# Designing a minibinder against an AbiEi antitoxin domain protein

The target is an AbiEi antitoxin C-terminal domain-containing protein from the DPANN group.

Target sequence: MKQTNLYQIKELALKSGRAVYSIQQLANLIKKPKSIAKVYSSRLVNKGLAKRILQGKISFIDDDFIIASQLIEPSYISLTSALLFHKLIQQMPANVECVTTKNSRRYKNAGIVYHKIPCSLFYGYEKYKNGPSYIFAADAEKALVDSVYLNSISKNSIGEMLSKLDKKKLEDYINRFKGRGKKKLVKALL

Starting binder sequence: NQEEKELKAFKFFKKLGVDNDDDDDDGKLSPEELDEFEELLDEFEKIDPNALEKLHALYEEYKKQ

Modelled complex:
Amino acid sequence: MKQTNLYQIKELALKSGRAVYSIQQLANLIKKPKSIAKVYSSRLVNKGLAKRILQGKISFIDDDFIIASQLIEPSYISLTSALLFHKLIQQMPANVECVTTKNSRRYKNAGIVYHKIPCSLFYGYEKYKNGPSYIFAADAEKALVDSVYLNSISKNSIGEMLSKLDKKKLEDYINRFKGRGKKKLVKALL
Amino acid sequence: NQEEKELKAFKFFKKLGVDNDDDDDDGKLSPEELDEFEELLDEFEKIDPNALEKLHALYEEYKKQ
């Protein structure tokens, strides 16, 4: 008995662990030319087996953190979204907040915001399993550091969070910053 | 007939932008057109599970004419 190619393609994607695919990435997954991958991309979305995130980008998993981690690369979830992930706050942010070395960008329809940071500050994140796929997220300490650096957190939240964090790790992260950014971080967190 | 069905499939390929190297050009069919295309492909795939790839190869030859 032969299954439809569409369901086989979704199964391949889930087995690979990657959820978000460009046309080229889909072509690579199915080992077909991009022209055929464009046909499959449209068919997958029409059948509800994938969700179109942007023109030329589909996801086989409808999960905001997975989509945000894989849509723009390199990136990791940070700021209030990572603070929520680590249970340092309880209120769901309006958007998934990420940092990237690429240009800052807001995707209103996807509910995702990317904040550019310098390559030298692109650290302090891990890969986490998330269902059949993965996310990249800042650890708790870097989520707070990024939040202060990018002016995305109120001061009245910082003190309680600090008591739950590894101060040595915070110091190590902050010491890799320079100039006014470092001074701001030292003042707020140390 | 099969020739008419093949030409209809070629029209859908063209509207999907399969000839365009721009990866962002992948969503030009309406939902109604996509359903129509899926029905057409289902007819071919009942006979040959590899029909999409064969139709694509025929389309590439058709374009040379």

All structures and binding changes described here are computed by a model, and none is measured.

## p.Asn20Asp/p.Leu41Phe

What happens with aspartate at binder loop position 20 and phenylalanine at position 41 in helix 2?

Prediction: The design is predicted to bind about as tightly as the starting binder, which remains the current lead. Asp20 keeps the backbone hydrogen bond to target Lys38. Phe41 only grazes target Arg43, against which leucine packed, while binder Asp25 gains contacts with target Ile23 and Ser41.

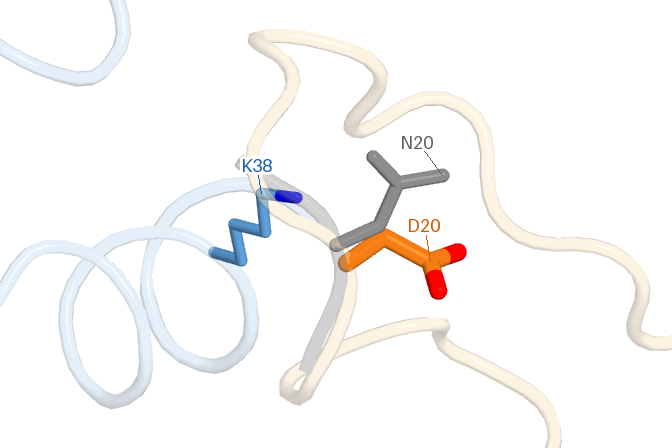
The p.Asn20Asp substitution beside target Lys38, with the old side chain gray, the new one orange and the target blue. Throughout, dashed lines are the polar contacts of just the one model drawn; only those that persist from model to model count as bonds in the text.

## p.Leu16Gln/p.Pro49Thr

How does the binder fare with glutamine at position 16 in helix 1 and threonine at loop position 49?

Prediction: It is predicted to bind more weakly. In the current lead, Leu16 rests on target Val39 and Pro49 brushes target Lys2 and Asn5. The variant cannot be placed reliably, so the loss of a hydrophobic contact is only a possible explanation.

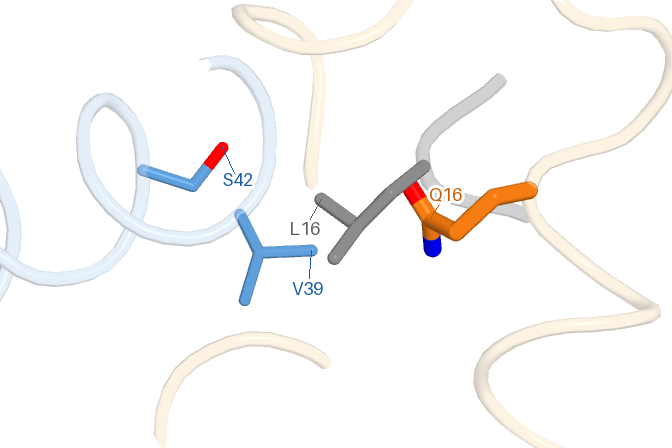
The p.Leu16Gln substitution laid onto the earlier pose, with target Val39 and Ser42.

## p.Leu16Met/p.Leu41Asp

What if these leucines in binder helices 1 and 2 become methionine and aspartate?

Prediction: This design is predicted to bind far more weakly. The leucines pack against target Val39 and Arg43, respectively, and their replacements yield no trustworthy pose. Aspartate could in principle pair with arginine, but leucine's nonpolar bulk may matter more. Neither substitution is tested alone.

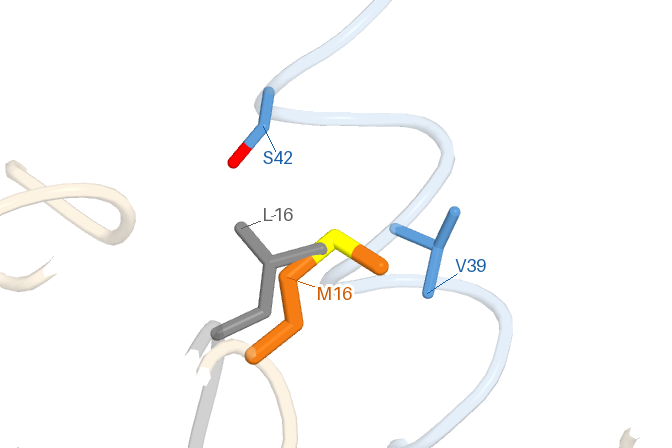
The p.Leu16Met substitution laid onto the earlier pose, near target Val39 and Ser42.

## p.Glu38Asp

Does shortening an acidic side chain in binder helix 2 matter?

Prediction: The design is predicted to bind more tightly and becomes the current lead. Glu38 formed a salt bridge with target Arg43 and packed against target Lys47. Asp38 bridges to both and hydrogen-bonds to target Asn46, suggesting that the shorter chain places its charge better among the three. In the binder's loop, Asp24 and Asp25 gain hydrogen bonds while Asp21 loses a salt bridge.

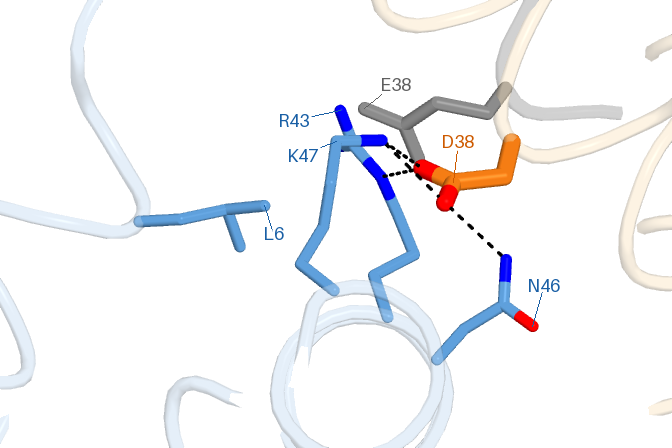
The p.Glu38Asp substitution among target Leu6, Arg43, Asn46 and Lys47.

## p.Leu16Glu/p.Leu52Asn

What follows from polar replacements for two leucines in binder helices 1 and 3?

Prediction: The binder is predicted to bind much more weakly than the current lead. Leu16 contacts target Val39, and Leu52 covers target Ile36, Val39 and Tyr40. Polar groups probably suit this hydrophobic patch poorly, though the new pose is too uncertain to confirm that.

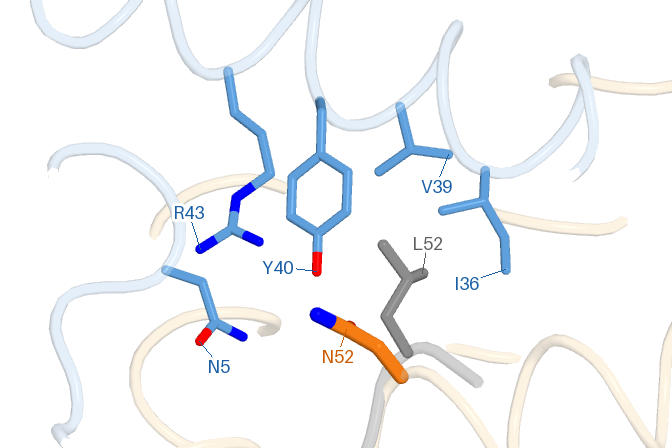
The p.Leu52Asn substitution laid onto the earlier pose, facing target Ile36, Val39 and Tyr40.

## p.Phe37Tyr

What does adding a hydroxyl to this ring in binder helix 2 do?

Prediction: With tyrosine, the design is predicted to bind more weakly. Phe37 packs against target Val39, whereas Tyr37 only skims target Val39, Ser42 and Arg43. The hydroxyl may be hard to accommodate without moving the ring off its nonpolar partner.

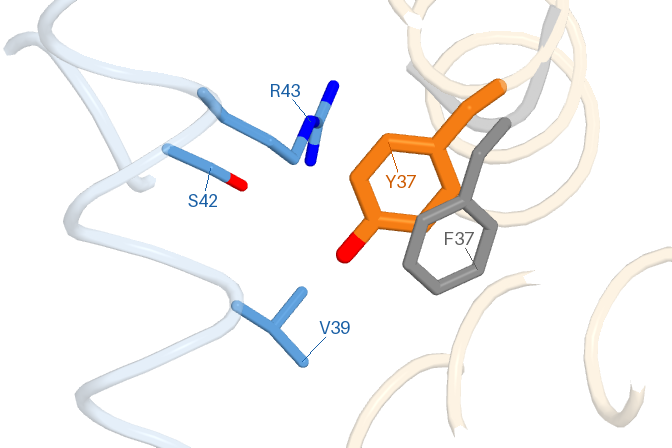
The p.Phe37Tyr substitution with target Val39, Ser42 and Arg43.

## p.Asp25Tyr

How does the binder respond when a loop aspartate becomes aromatic?

Prediction: Modelled binding is essentially unchanged, and the current lead stays. Asp25 touches target Ile23, hydrogen-bonds with target Ser41 and Ser42, and forms a salt bridge with target Arg52. Tyr25 trades all this for a backbone hydrogen bond to target Lys38. New contacts from binder Leu16, Gly17 and Asp38 may compensate.

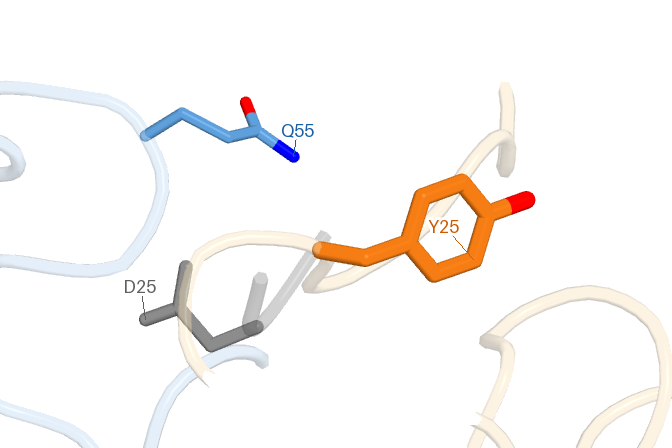
The p.Asp25Tyr substitution near target Gln55, with the old binder laid onto the new pose.

## p.Asp38Glu/p.Lys46Pro

What if binder helix 2 regains Glu38 and takes a proline at position 46?

Prediction: This combination is predicted to bind far more weakly. The pose shifts, and Glu38 keeps the salt bridge to target Arg43 but loses the bridge to target Lys47 and the hydrogen bond to target Asn46. Binder position 46 makes no stable contact before or after, so proline may add to the loss by distorting the helix.

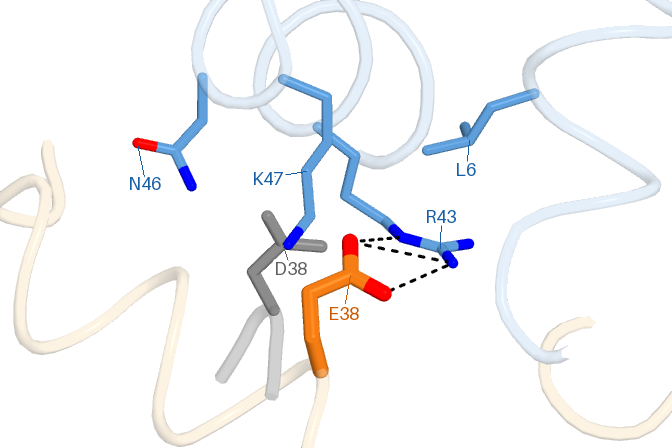
The p.Asp38Glu substitution among target Leu6, Arg43, Asn46 and Lys47.

## p.Glu53Leu

What comes of exchanging a glutamate in binder helix 3 for leucine?

Prediction: The design is predicted to bind more weakly. Glu53 forms a salt bridge with target Lys32, while Leu53 scarcely reaches target Lys32 or Ile36. A charge pair seems to be given up with little packing in return.

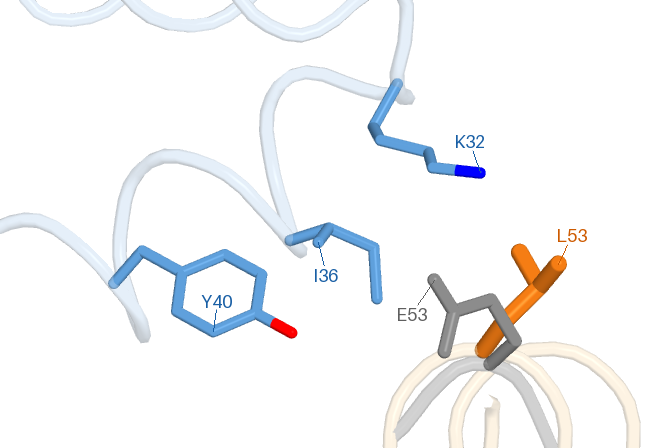
The p.Glu53Leu substitution with target Lys32, Ile36 and Tyr40.

## p.Leu16Glu/p.Asp42Gln

What happens when binder helix 1 gains a negative charge and helix 2 gives one up?

Prediction: Much weaker binding is predicted. In a shifted pose, Glu16 pairs with target Lys38 in place of leucine's contact with target Val39. Gln42 lacks the salt bridges that Asp42 made to target Arg43 and Lys47. Either loss could be responsible.

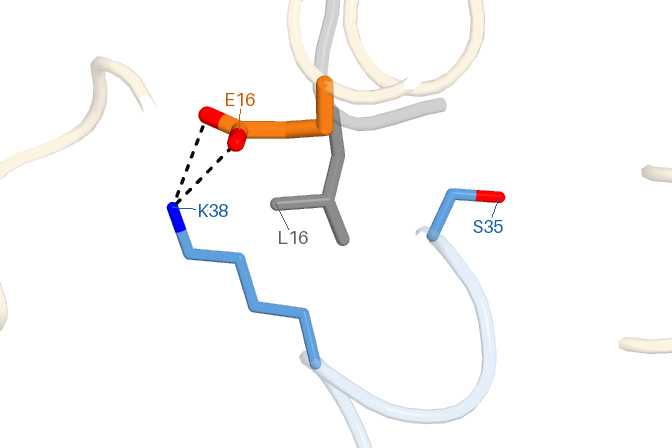
The p.Leu16Glu substitution near target Ser35 and Lys38, with the old binder laid onto the new pose.

## p.Asn20Ser/p.Leu34Lys

How do serine at binder loop position 20 and lysine at position 34 in helix 2 perform together?

Prediction: The design is predicted to bind far more tightly and becomes the current lead, retaining Asp38. Ser20 makes a backbone hydrogen bond to target Lys38, which Asn20 only brushed in the previous lead. Lys34 grazes target Ser42 and Asn46, where leucine packed against the latter. Binder Phe13 and Leu16 gain packing on target Ser35 and Ser42, respectively, and binder Asp25 bonds to the backbone of target Gly56 while losing other contacts. These modest changes do not fully explain so large a gain, and neither substitution can be credited alone.

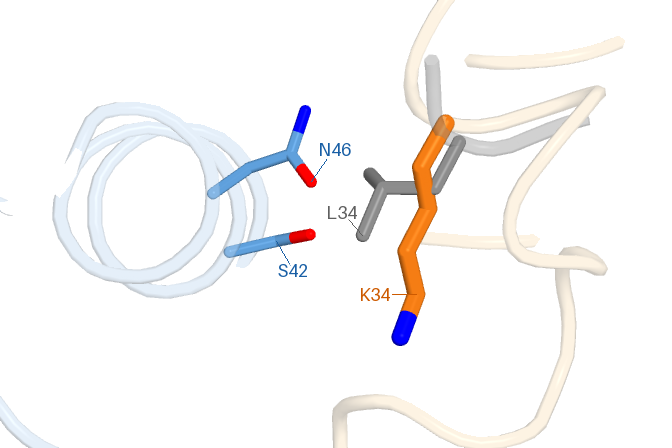
The p.Leu34Lys substitution beside target Ser42 and Asn46.

## p.Asp25Gly/p.Leu52Ala

What is the effect of smaller residues in the binder's loop and helix 3?

Prediction: The binder is predicted to bind far more weakly than the current lead. Gly25 loses aspartate's contacts with target Ile23, Arg52 and Gly56, and Ala52 hardly reaches the hydrophobic patch that leucine covered. Since an earlier lead tolerated tyrosine at position 25, alanine may be the larger cause, although glycine could also loosen the loop.

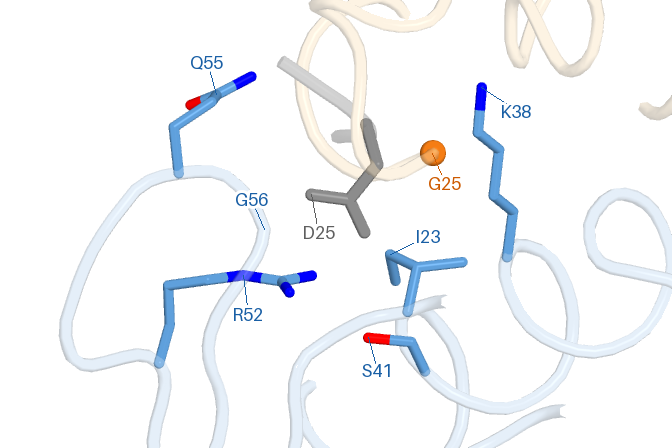
The p.Asp25Gly substitution with target Ile23, Lys38, Arg52 and Gly56.

## p.Asp42Glu/p.Pro49Thr

What if an acid in binder helix 2 grows longer and the following loop's proline becomes threonine?

Prediction: Predicted binding is much weaker. Asp42 formed salt bridges with target Arg43 and Lys47, and Pro49 made a backbone hydrogen bond to target Asn5. The binder shifts, and neither replacement holds a lasting contact. Side-chain reach, loop stiffness or both may be involved.

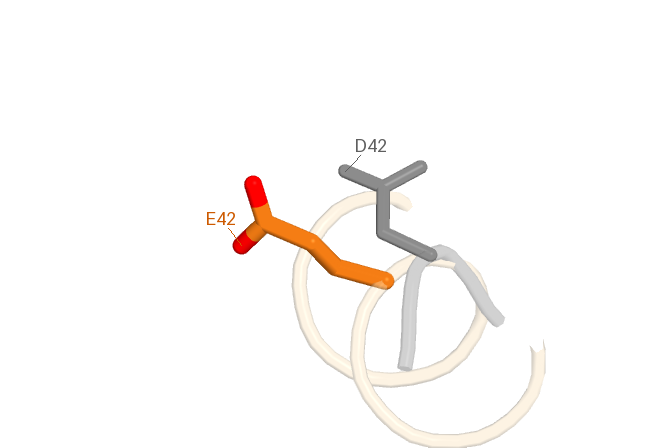
The p.Asp42Glu substitution, with the old binder laid onto the new pose and no target residue close enough to draw.

## p.Gln2Leu/p.His56Tyr

How does the binder fare with leucine early in helix 1 and tyrosine in helix 3?

Prediction: It is predicted to bind about equally well, so the current lead is kept. Binder position 2 has no stable contact either way. His56 packs against target Pro33 and Ile36, while Tyr56 keeps the Ile36 contact and hydrogen-bonds to target Ser35. Either ring apparently serves.

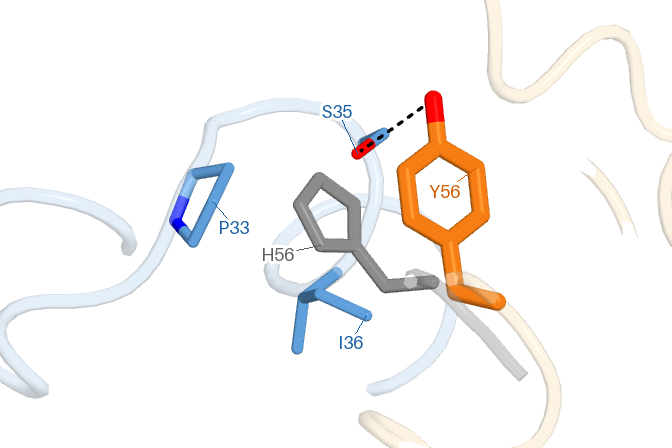
The p.His56Tyr substitution beside target Pro33, Ser35 and Ile36.

## p.Asp24Leu/p.Asp38Leu

What do leucines do in place of two aspartates in the binder's loop and helix 2?

Prediction: This design is predicted to bind far more weakly. Asp24 only grazed target Gln55, and Leu24 packs against target Lys38 and Ser42 in an altered pose. Leu38 also lies on Ser42, giving up aspartate's contacts with target Arg43, Asn46 and Lys47. Removing the charge facing that basic patch plausibly contributes, as may the loss of binder Phe13 and Leu16 from target Val39.

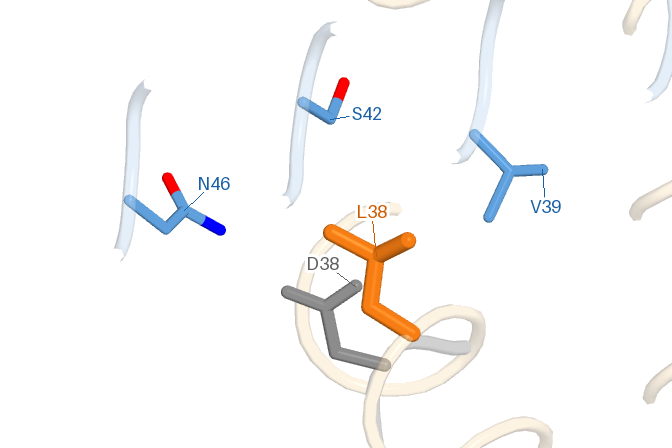
The p.Asp38Leu substitution near target Val39, Ser42 and Asn46, with the old binder laid onto the new pose.

## p.Asp38Tyr

What about tyrosine alone at binder position 38?

Prediction: The design is predicted to bind more weakly. Tyr38 hydrogen-bonds to target Ser42 and packs against target Ser42, Arg43 and Asn46, but aspartate's salt bridge to Arg43 and hydrogen bond to Asn46 are gone. Extra packing appears not to replace a well-placed charge.

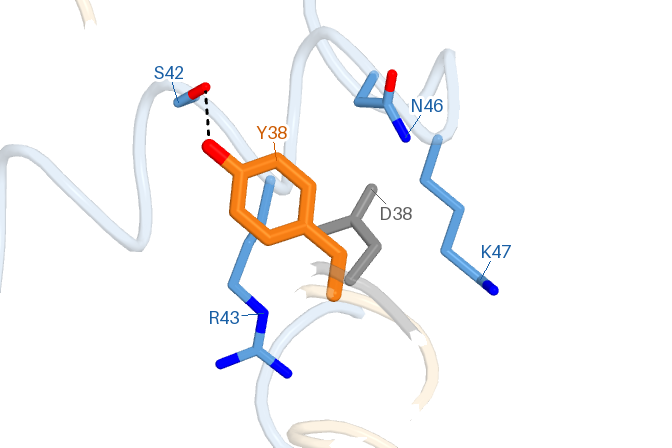
The p.Asp38Tyr substitution among target Ser42, Arg43, Asn46 and Lys47.

## p.Leu52Tyr/p.His56Leu

What happens when binder helix 3 carries tyrosine at position 52 and leucine at 56?

Prediction: The pair is predicted to make binding far weaker. Tyr52 keeps target Val39 and Tyr40 and hydrogen-bonds to target Arg43, but leaves target Ile36. Leu56 retains histidine's contact with Ile36 and loses target Pro33. Tyrosine may be too bulky here, though the contacts do not settle the cause.

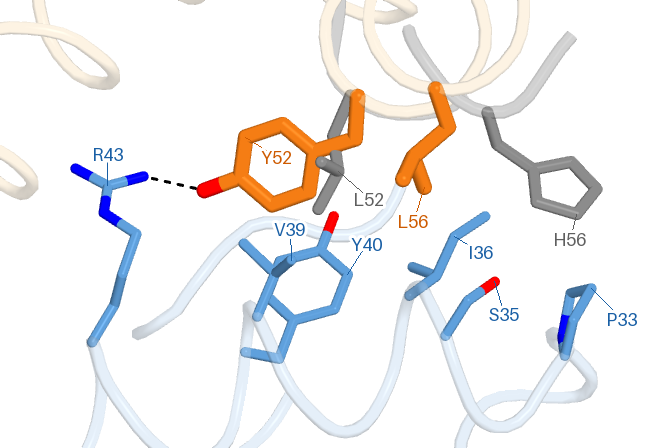
The p.Leu52Tyr/p.His56Leu substitutions with target Pro33, Ile36, Val39, Tyr40 and Arg43.

## p.Leu52Val

Does a shorter branched side chain at binder position 52 make a difference?

Prediction: Computed binding stays about level, and the current lead stands. Val52 loses leucine's contact with target Ile36 but still packs against target Val39 and Tyr40, which seems sufficient for a compact nonpolar residue.

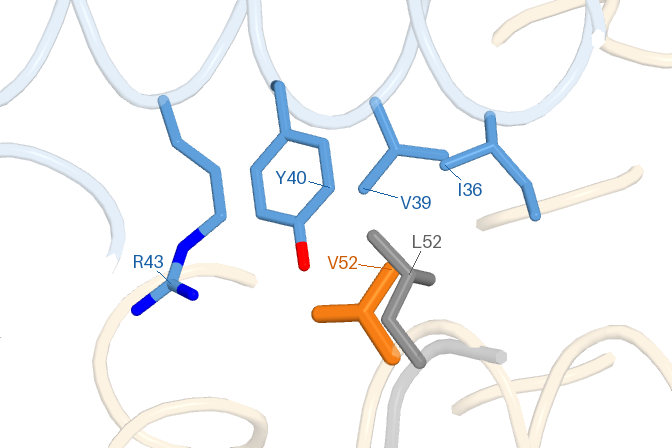
The p.Leu52Val substitution facing target Ile36, Val39, Tyr40 and Arg43.

## What does this target want from a binder?

The best design overall carries p.Asn20Ser/p.Leu34Lys/p.Glu38Asp. Its interface is modelled with confidence, and it is predicted to bind far more tightly than the starting binder.

Final binder sequence: NQEEKELKAFKFFKKLGVDSDDDDDDGKLSPEEKDEFDELLDEFEKIDPNALEKLHALYEEYKKQ

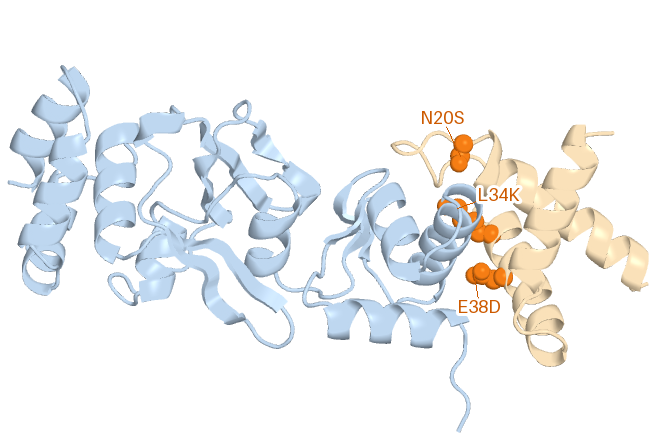
The final complex, with the target pale blue, the binder pale orange and the side chains that differ from the start as orange spheres.

The predictions favor nonpolar cover for target Ile36, Val39 and Tyr40, supplied by binder Phe13, Leu16, Phe37 and Leu52. Binder position 37 prefers phenylalanine to tyrosine, 52 accepts leucine or valine, and nearby 56 accepts histidine or tyrosine.

Around that patch, they favor acids facing the target's basic residues. Binder Asp38, Asp42 and Glu45 meet the target's Arg43 and Lys47 cluster, with aspartate the best residue tried at 38, and binder Glu53 pairs with target Lys32. Binder loop residues Asp22, Asp25 and Asp26 together engage target Lys34, Lys38 and Arg52, although Asp25 is replaceable in an earlier lead. Binder Ser20 and Lys34 are favored as a pair.

The predictions argue against removing the charge at binder position 38 or 53. Less certainly, because these substitutions come only in pairs, they also discourage replacing binder Leu16, Asp42 or Pro49, putting proline in helix 2, and making position 52 polar, tiny or bulky.